# Antibody mutations at the interface with heat shock protein 15

The target is heat shock protein 15 from Coprothermobacter, possibly a single domain of it.

Target sequence: MRLDKFLKESGIIKRRTLAQRIIQAGYVKINGKLAKQSDPVKVDDMIEVDTPVAYTRYVVINVERPSKAELQERIKKTDDFS

Starting antibody Fv, numbered sequentially along each chain: VH: EVQLQESGAELMKPGASVKISCKATGYNFKSGTMEWIKQRPGHSLEWIGEIFPSNGQTYYNEKVKGKVTFTADASSNTAYMQLSSLTSEDSAVYYCARRGSGLQYWGQGTTLTVSS VL: DIELTQSPATLSVTPGDSVSLSCRASQSVLTNLHWYQQKSHESPRLLIKYASTLLSGIPSRFSGSGSGTDFTLSINSVETEDFGVYFCQQSLYAPSTFGGGTKLDIK

Folding the sequences together gives this model.
Amino acid sequence: MRLDKFLKESGIIKRRTLAQRIIQAGYVKINGKLAKQSDPVKVDDMIEVDTPVAYTRYVVINVERPSKAELQERIKKTDDFS
Amino acid sequence: EVQLQESGAELMKPGASVKISCKATGYNFKSGTMEWIKQRPGHSLEWIGEIFPSNGQTYYNEKVKGKVTFTADASSNTAYMQLSSLTSEDSAVYYCARRGSGLQYWGQGTTLTVSS
Amino acid sequence: DIELTQSPATLSVTPGDSVSLSCRASQSVLTNLHWYQQKSHESPRLLIKYASTLLSGIPSRFSGSGSGTDFTLSINSVETEDFGVYFCQQSLYAPSTFGGGTKLDIK
């Protein structure tokens, strides 16, 4: 699944166009590398969303039908800057 | 509170290996990254690489390829950096640091002296 | 690798002066540029993240600006505790890189 679609479908980002802009702004990495909107997301990938206001990290459990409950199981939020 | 405690200063001979430790307290060790930074006297800071303690994934600066190995032990909340085949160019202060947005938390530094 | 060029190398000032420190990247790092202070025999201290976001507990006399390739750290009315070396860092692209530093000295 494309990264921008995954961020939207997983509920990390509400709108796909917002996900695309966040990725273009350089706020998203997959497995430590700067991500592109079309990058494939696979099970066990690590996704970092690293912004001025928060750093959050996700481990991908399921790419086919991510749900809110599965997202909550995958989300580990590091709040070093609150 | 977040704290990173590094192992003590090391005096080593050329050709030896050394393992520097960084014990983390005050946060979830598996959340985020552990970064390693080198500072030689009279030089700037140099990024060595990082480890993701959650899955053991590592990224190294190409210039240290084959010199450096990172490991992490989640049961002791400790990250390790091993340097091999030491030369005088490895004499430096080595920092561990926790990355969030930027490097907010740093170890106190480990001074490594390689003397023939 | 992305090269960060800091200028000036040394800046001598009297407490109360206002100063600006420059960091220029060899290519765009967007806003992924951080500023650190290092005093003698101490670890670096993060002052500003993402070009302009001041960390909690850092005095408001510190500020940052810029994006792309051209970044500035400003100190309004330097205090005696501000003397030391200032580094910029980009972490957008691997390997992460640091500038050469600007030493802020008492005149």

All structures and effects described here come from comparing computed models of the complex, and none is measured.

## Light CDR2 and heavy CDR3

Trial 1 makes light T53V in the starting antibody, and predicted binding is improved. Valine keeps the branched shape of threonine but replaces its hydroxyl with a methyl group. Both residues only graze target P52, so the local contacts do not explain the gain. Elsewhere, the heavy G32 backbone gains a hydrogen bond to target D79, and heavy Y59 settles against target M46. This variant becomes the working design.

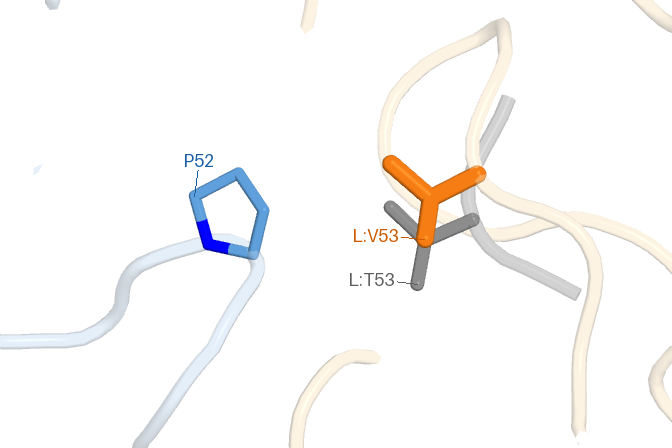
Light T53V beside target P52, with the old side chain in gray, the new one in orange and target residues in blue. Each close-up shows one of several predicted models, with close polar atoms joined by dashes; the text follows the consensus of the predictions, so the two can differ.

Trial 2 tests heavy G100T, which is predicted to be harmful. The glycine in CDR3 lies just within reach of target D50, Y55 and F81. With threonine there, the antibody cannot be placed reliably on the target. A branched side chain may restrict the loop in this setting, though there are no dependable contacts to confirm it. The mutation is set aside.

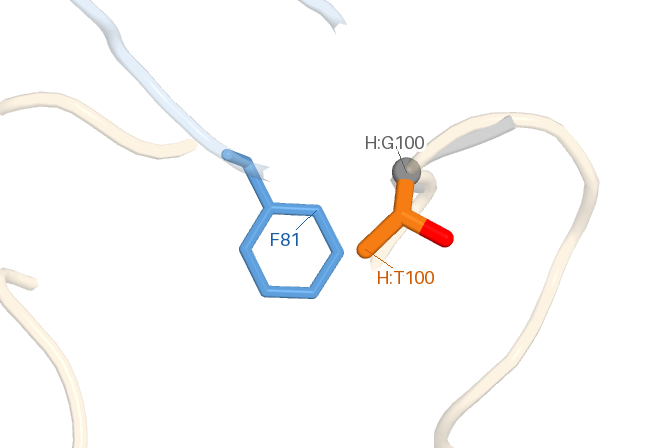
Heavy G100T near target F81, with the variant laid onto the working design's pose.

Trial 3 combines heavy R99K with light A94S, and the variant is predicted to bind better. The arginine forms salt bridges with target E48 and D50, whereas the lysine keeps only the one to E48; both lie against target Y55. Light position 94 has no lasting contact either way. Nearby, heavy T33 gains a hydrogen bond to target R57, while other contacts come and go. Fewer salt bridges can evidently accompany a better prediction, perhaps because the slimmer lysine lets its neighbors resettle. Neither mutation is tested alone, and both are carried forward.

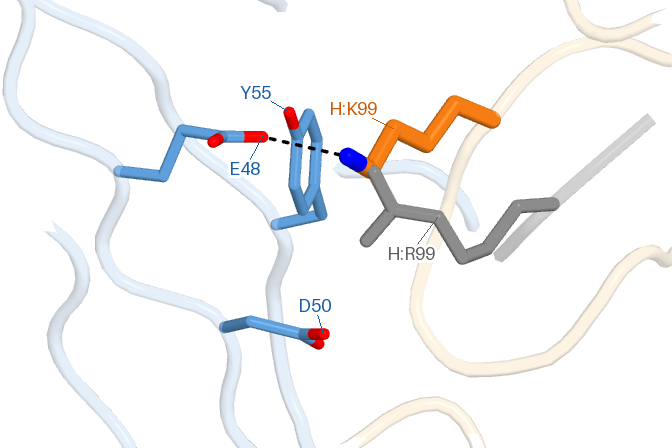
Heavy R99K with target E48, D50 and Y55.

For trial 4, heavy K99L/S101H, the predicted effect is strongly negative. Leucine cannot replace the lysine's salt bridge to target E48. Histidine puts a ring where a small serine hydrogen-bonds to target D50 and the backbone of T51 and A54. The model finds no convincing arrangement, plausibly because two polar anchors change at once. The working design stays as it is.

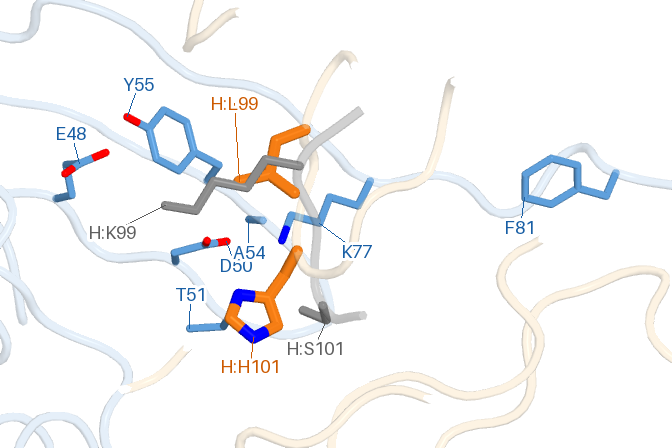
Heavy K99L/S101H among target residues including E48, D50, T51, A54 and Y55.

## Heavy CDR1 and the CDR3 loops

Trial 5 introduces heavy S31R/S101D, and predicted binding is sharply reduced. Heavy S31 bonds to target R57 through its backbone, so an arginine here could bring two positive charges together. Likewise, aspartate at heavy 101 would face target D50, the serine's hydrogen-bond partner. Repulsion is a reasonable guess at both sites, but the modelled complex is too uncertain to show it. Neither mutation is kept.

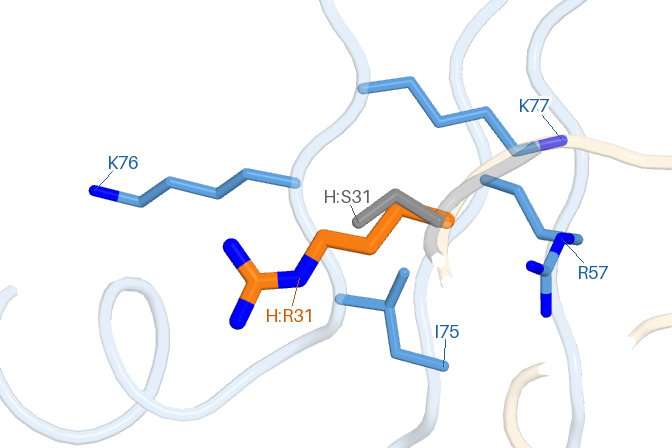
Heavy S31R, laid onto the working design's pose, near target R57, I75, K76 and K77.

In trial 6, heavy G32D/T33S/S101V is predicted to bind far worse. Heavy G32 lightly brushes target R57, and heavy T33 hydrogen-bonds to it. Aspartate and serine could in principle suit that arginine, but valine at heavy 101 has no hydroxyl to offer target D50 or the adjacent backbone. That loss may matter most, although no dependable structure emerges to separate the three effects. All three are dropped.

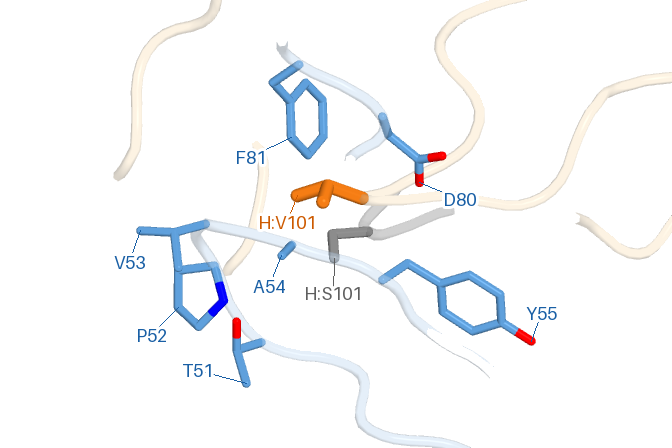
Heavy S101V, laid onto the working design's pose, beside target T51, P52, A54 and Y55.

Trial 7 pairs heavy K99N with light L92M, with a large negative predicted effect. Asparagine is shorter than lysine and uncharged, so it cannot form the salt bridge to target E48. Methionine substitutes a flexible chain for a leucine that nestles against target G26 and L34 and bonds to K29 through its backbone. The antibody's position becomes uncertain, and either change could be responsible. The pair is discarded.

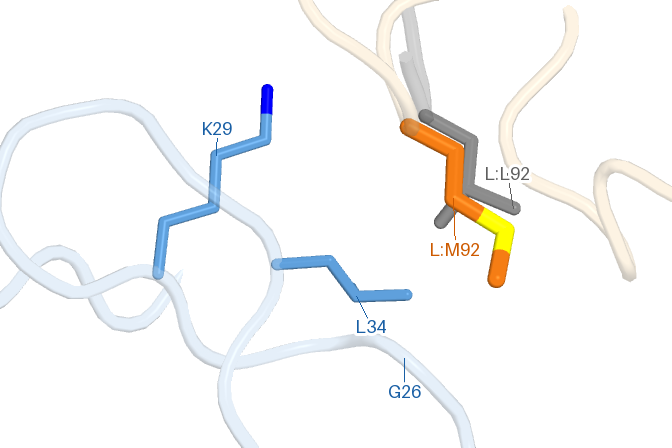
Light L92M with target G26, K29 and L34.

Trial 8, heavy S31D/G32Q/Q57W, is predicted to be very harmful. The first two mutations enlarge small CDR1 residues next to target R57. The third adds a bulky ring in CDR2, where glutamine has no consistent contact. An acid near the target's arginine looks attractive, yet the combination yields no trustworthy complex, possibly through crowding or a changed loop shape. The working design is retained.

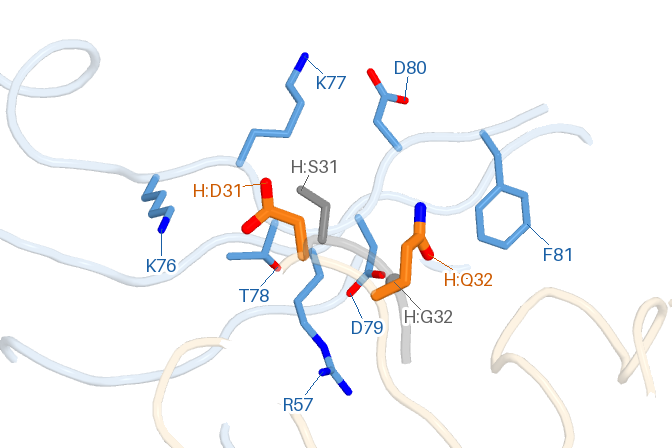
Heavy S31D/G32Q near target R57 and the stretch from K76 to F81.

## The heavy loops and light CDR3

Trial 9 brings together heavy S54I/G100T/Q104A, and the predicted effect is positive. At heavy 54, a serine that skims target R57 becomes an isoleucine that skims the nonpolar M46 and V59. Heavy T100 now rests on target F81, while heavy A104 gives up the glutamine's faint contact with that ring. The antibody shifts: heavy T33 lies against and hydrogen-bonds to target Y55, the heavy G32 backbone bonds to target R57, and light L92 loses its backbone bond to target K29.

All three mutations enter the working design. G100T is unfavorable alone in trial 2, so either its new surroundings accommodate it or the other mutations outweigh its cost.

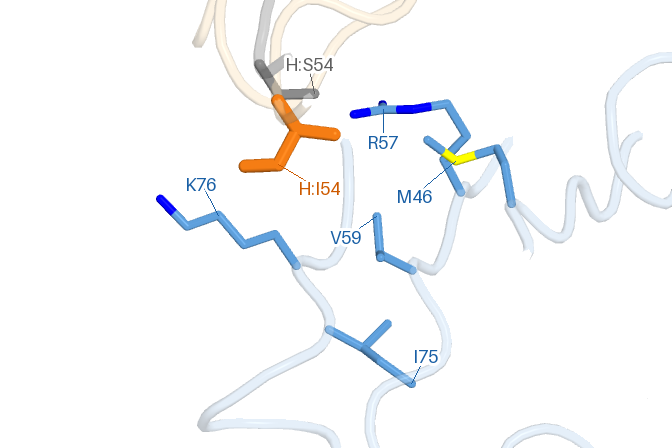
Heavy S54I with target M46, R57, V59, I75 and K76.

With heavy A104R and light L92V in trial 10, predicted binding falls steeply. Neither alanine nor arginine at heavy 104 holds a stable contact with the target. At light 92, leucine reaches both target G26 and L34, but the shorter valine reaches only L34. This suggests that the leucine's length is useful, though an indirect effect of the added charge cannot be excluded. Both mutations are left behind.

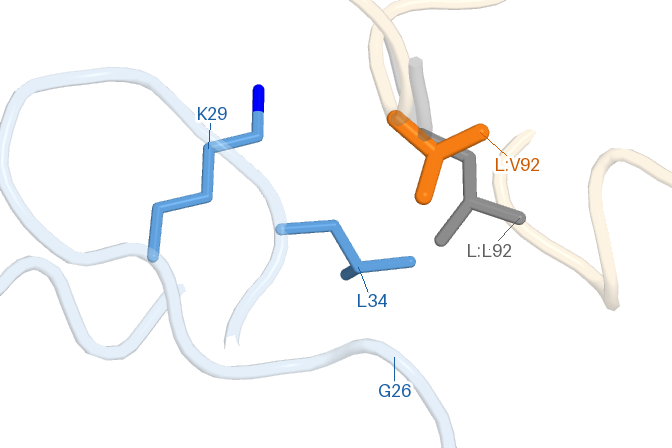
Light L92V with target G26, K29 and L34.

Trial 11 makes heavy T33V and light S91T, which together are predicted to be helpful. Valine gives up the threonine's hydrogen bond to target Y55 but lies against both Y55 and R57. An aromatic ring and the carbon stem of an arginine can both suit a small nonpolar group. Light 91 keeps its backbone bond to target K29. The antibody shifts again, losing the contacts of heavy G32 with target R57 and heavy T100 with target F81. The credit cannot be divided, and the pair joins the working design.

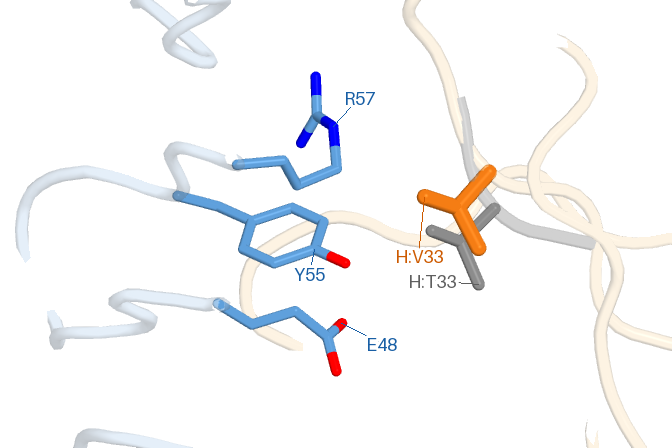
Heavy T33V with target E48, Y55 and R57.

Trial 12 combines heavy V33I/K99R with light T91S, and the variant is predicted to bind much worse. Isoleucine still meets target R57, and arginine keeps the salt bridge to target E48 while sitting, as lysine does, near the positive target K29. Both, however, lose contact with target Y55. Light 91 retains its backbone bond. The loss of packing around Y55 is a plausible cause, despite a new hydrogen bond from heavy Y59 to the target N31 backbone. None of the three is kept.

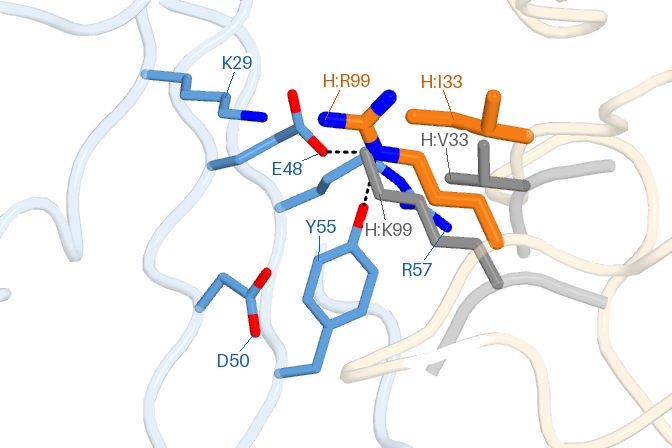
Heavy V33I/K99R with target K29, E48, D50, Y55 and R57.

In trial 13, heavy V33Y/F52R greatly reduces predicted binding. Tyrosine is much larger than the valine fitted against target Y55 and R57. Arginine replaces a phenylalanine ring that covers target M46, E48 and R57, bringing a positive charge near both an acid and a base. Crowding and lost nonpolar contact are likely suspects, but the model offers no reliable placement. The working design is unchanged.

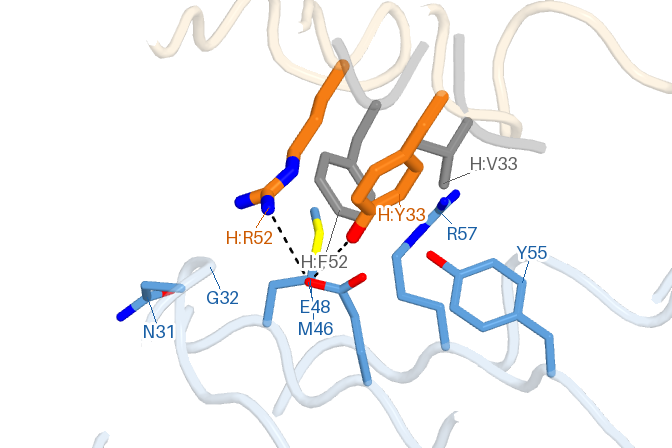
Heavy V33Y/F52R among target residues including M46, E48, Y55 and R57.

## Heavy CDR2 and CDR3 with the light loops

Trial 14 tests heavy K99L/T100N, and the predicted effect is negative. Leucine preserves the contact with target Y55 and removes the positive charge near target K29, but forfeits the salt bridge to E48. Heavy 100 moves from the nonpolar target I75 to D80. The result suggests that the lysine's charge is worth having despite its like-charged neighbor, although the asparagine may share the blame. The variant is not adopted.

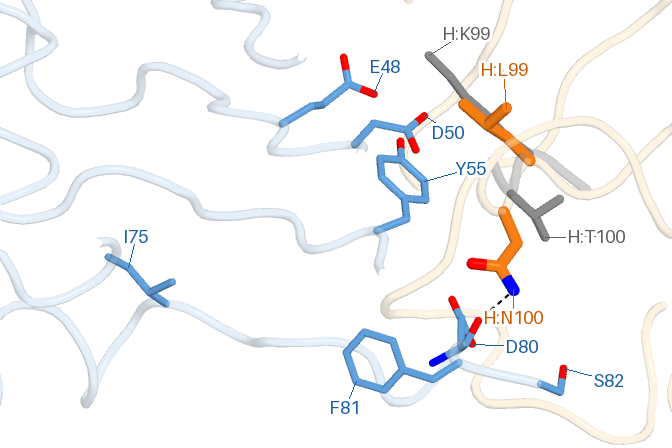
Heavy K99L/T100N near target E48, Y55, I75 and D80.

Trial 15 joins heavy E50S to light L30T and is predicted to be strongly harmful. Serine removes a negative charge close to target E48, which might seem beneficial, but makes no lasting contact itself. Threonine hardly reaches target A25, where leucine fits snugly. Light N32 gains a hydrogen bond to the target G26 backbone. Lost packing may contribute, or the glutamate may support the antibody's own loops; the contacts leave this open. Both mutations are rejected.

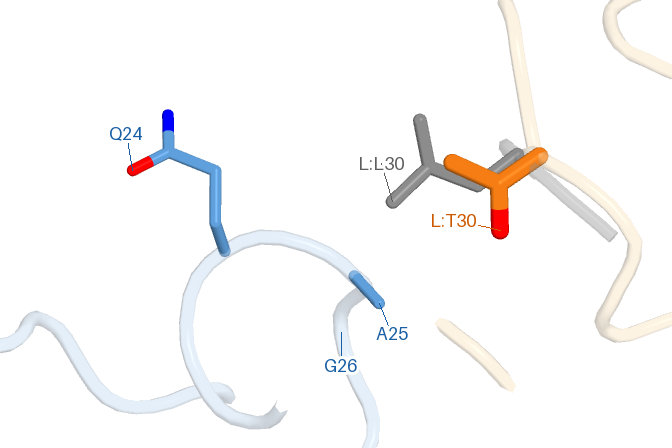
Light L30T with target Q24, A25 and G26.

In trial 16, heavy N55S is predicted to bind far worse. Asparagine has only glancing contact with target M46 and V59, and serine keeps just that with M46. So small a difference does not explain so large an effect. Asparagine often stabilizes turns, so a role in shaping CDR2 is possible. The working design keeps N55.

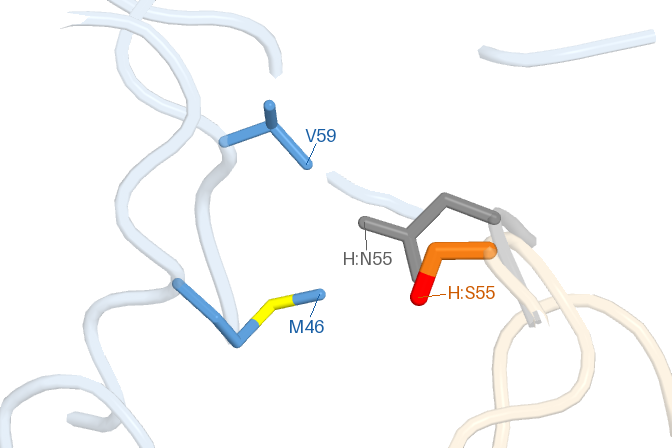
Heavy N55S with target M46 and V59.

Trial 17 pairs heavy T100V with light L30F, and predicted binding is reduced. Heavy 100 exchanges its contact with target I75 for one with D80, a poor chemical match for valine. Phenylalanine at light 30 covers target G26 as well as A25, but the wider contact brings no net gain in this combination. Since trial 14 also moves heavy 100 away from I75, that contact may be valuable. Neither mutation is carried forward.

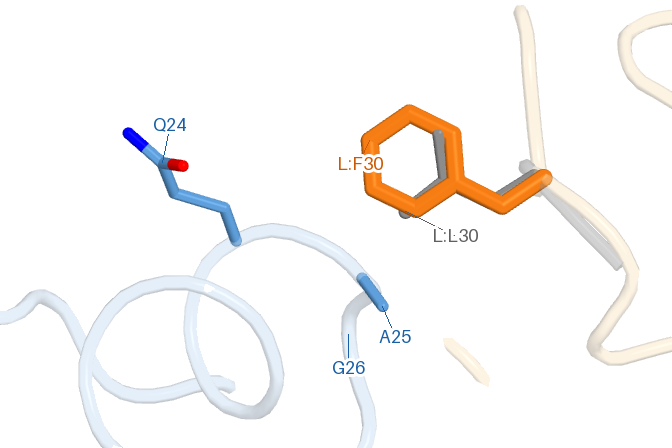
Light L30F with target Q24, A25 and G26.

For trial 18, heavy G32R/S101K with light Y93H, predicted binding is greatly reduced. Arginine replaces a glycine at the edge of target R57 and E73, and histidine replaces a tyrosine leaning on target L34. Lysine at heavy 101 complements target D50 in charge, but may be too long for the site where serine bonds to D50 and the T51 backbone. The complex is too poorly defined to test that idea, and the working design stands.

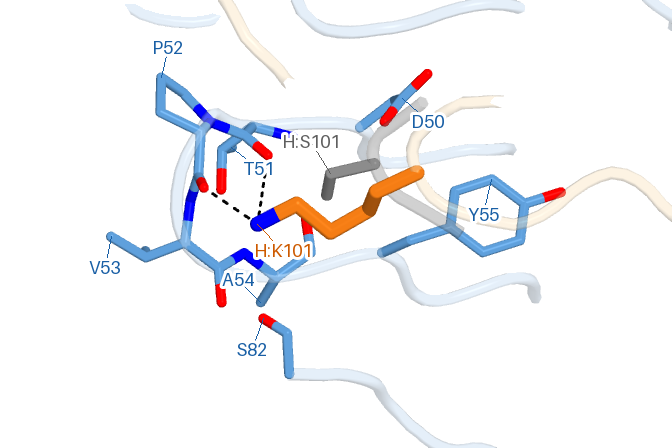
Heavy S101K beside target D50, T51, P52, A54 and Y55.

## The whole interface

The best design overall comes from trial 11 and is predicted to bind far better than the starting antibody, with a confidently modelled interface. It carries heavy T33V/S54I/R99K/G100T/Q104A and light T53V/S91T/A94S.

Final sequence: VH: EVQLQESGAELMKPGASVKISCKATGYNFKSGVMEWIKQRPGHSLEWIGEIFPINGQTYYNEKVKGKVTFTADASSNTAYMQLSSLTSEDSAVYYCARKTSGLAYWGQGTTLTVSS VL: DIELTQSPATLSVTPGDSVSLSCRASQSVLTNLHWYQQKSHESPRLLIKYASVLLSGIPSRFSGSGSGTDFTLSINSVETEDFGVYFCQQTLYSPSTFGGGTKLDIK

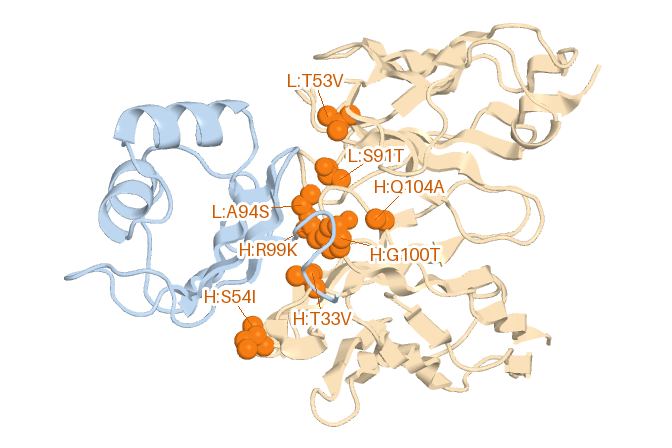
The final complex, with the target in pale blue, the antibody in pale orange and the side chains that differ from the start as orange spheres.

At the center, the predictions favor a positive charge and a small hydrogen-bonding residue facing the target's acids. Heavy K99 pairs with target E48 and lies against Y55, while heavy S101 bonds to target D50 and the T51 backbone. Every variant that replaces this serine loses a reliable placement, though each carries other mutations too.

Around that center, they favor nonpolar surfaces of the right size: compact heavy V33 against target Y55 and R57, and aromatic heavy F52 across target M46, E48 and R57. Heavy I54 meets target L71, heavy T100 meets target I75, and heavy V2, Y27 and R98 gather around target F81. On the light chain, the Y50 ring spans target Y27 and D50 through P52, L30 covers target A25, and L92 and Y93 share target L34.

The predictions argue against enlarging heavy 31 to 33, removing the charge at heavy 99, shortening light L30 or L92, and replacing heavy N55. Only the last is isolated by a single mutation, so the others are tendencies. Overall, they favor close-fitting side chains around the two polar anchors, heavy K99 and S101, over added bulk or charge.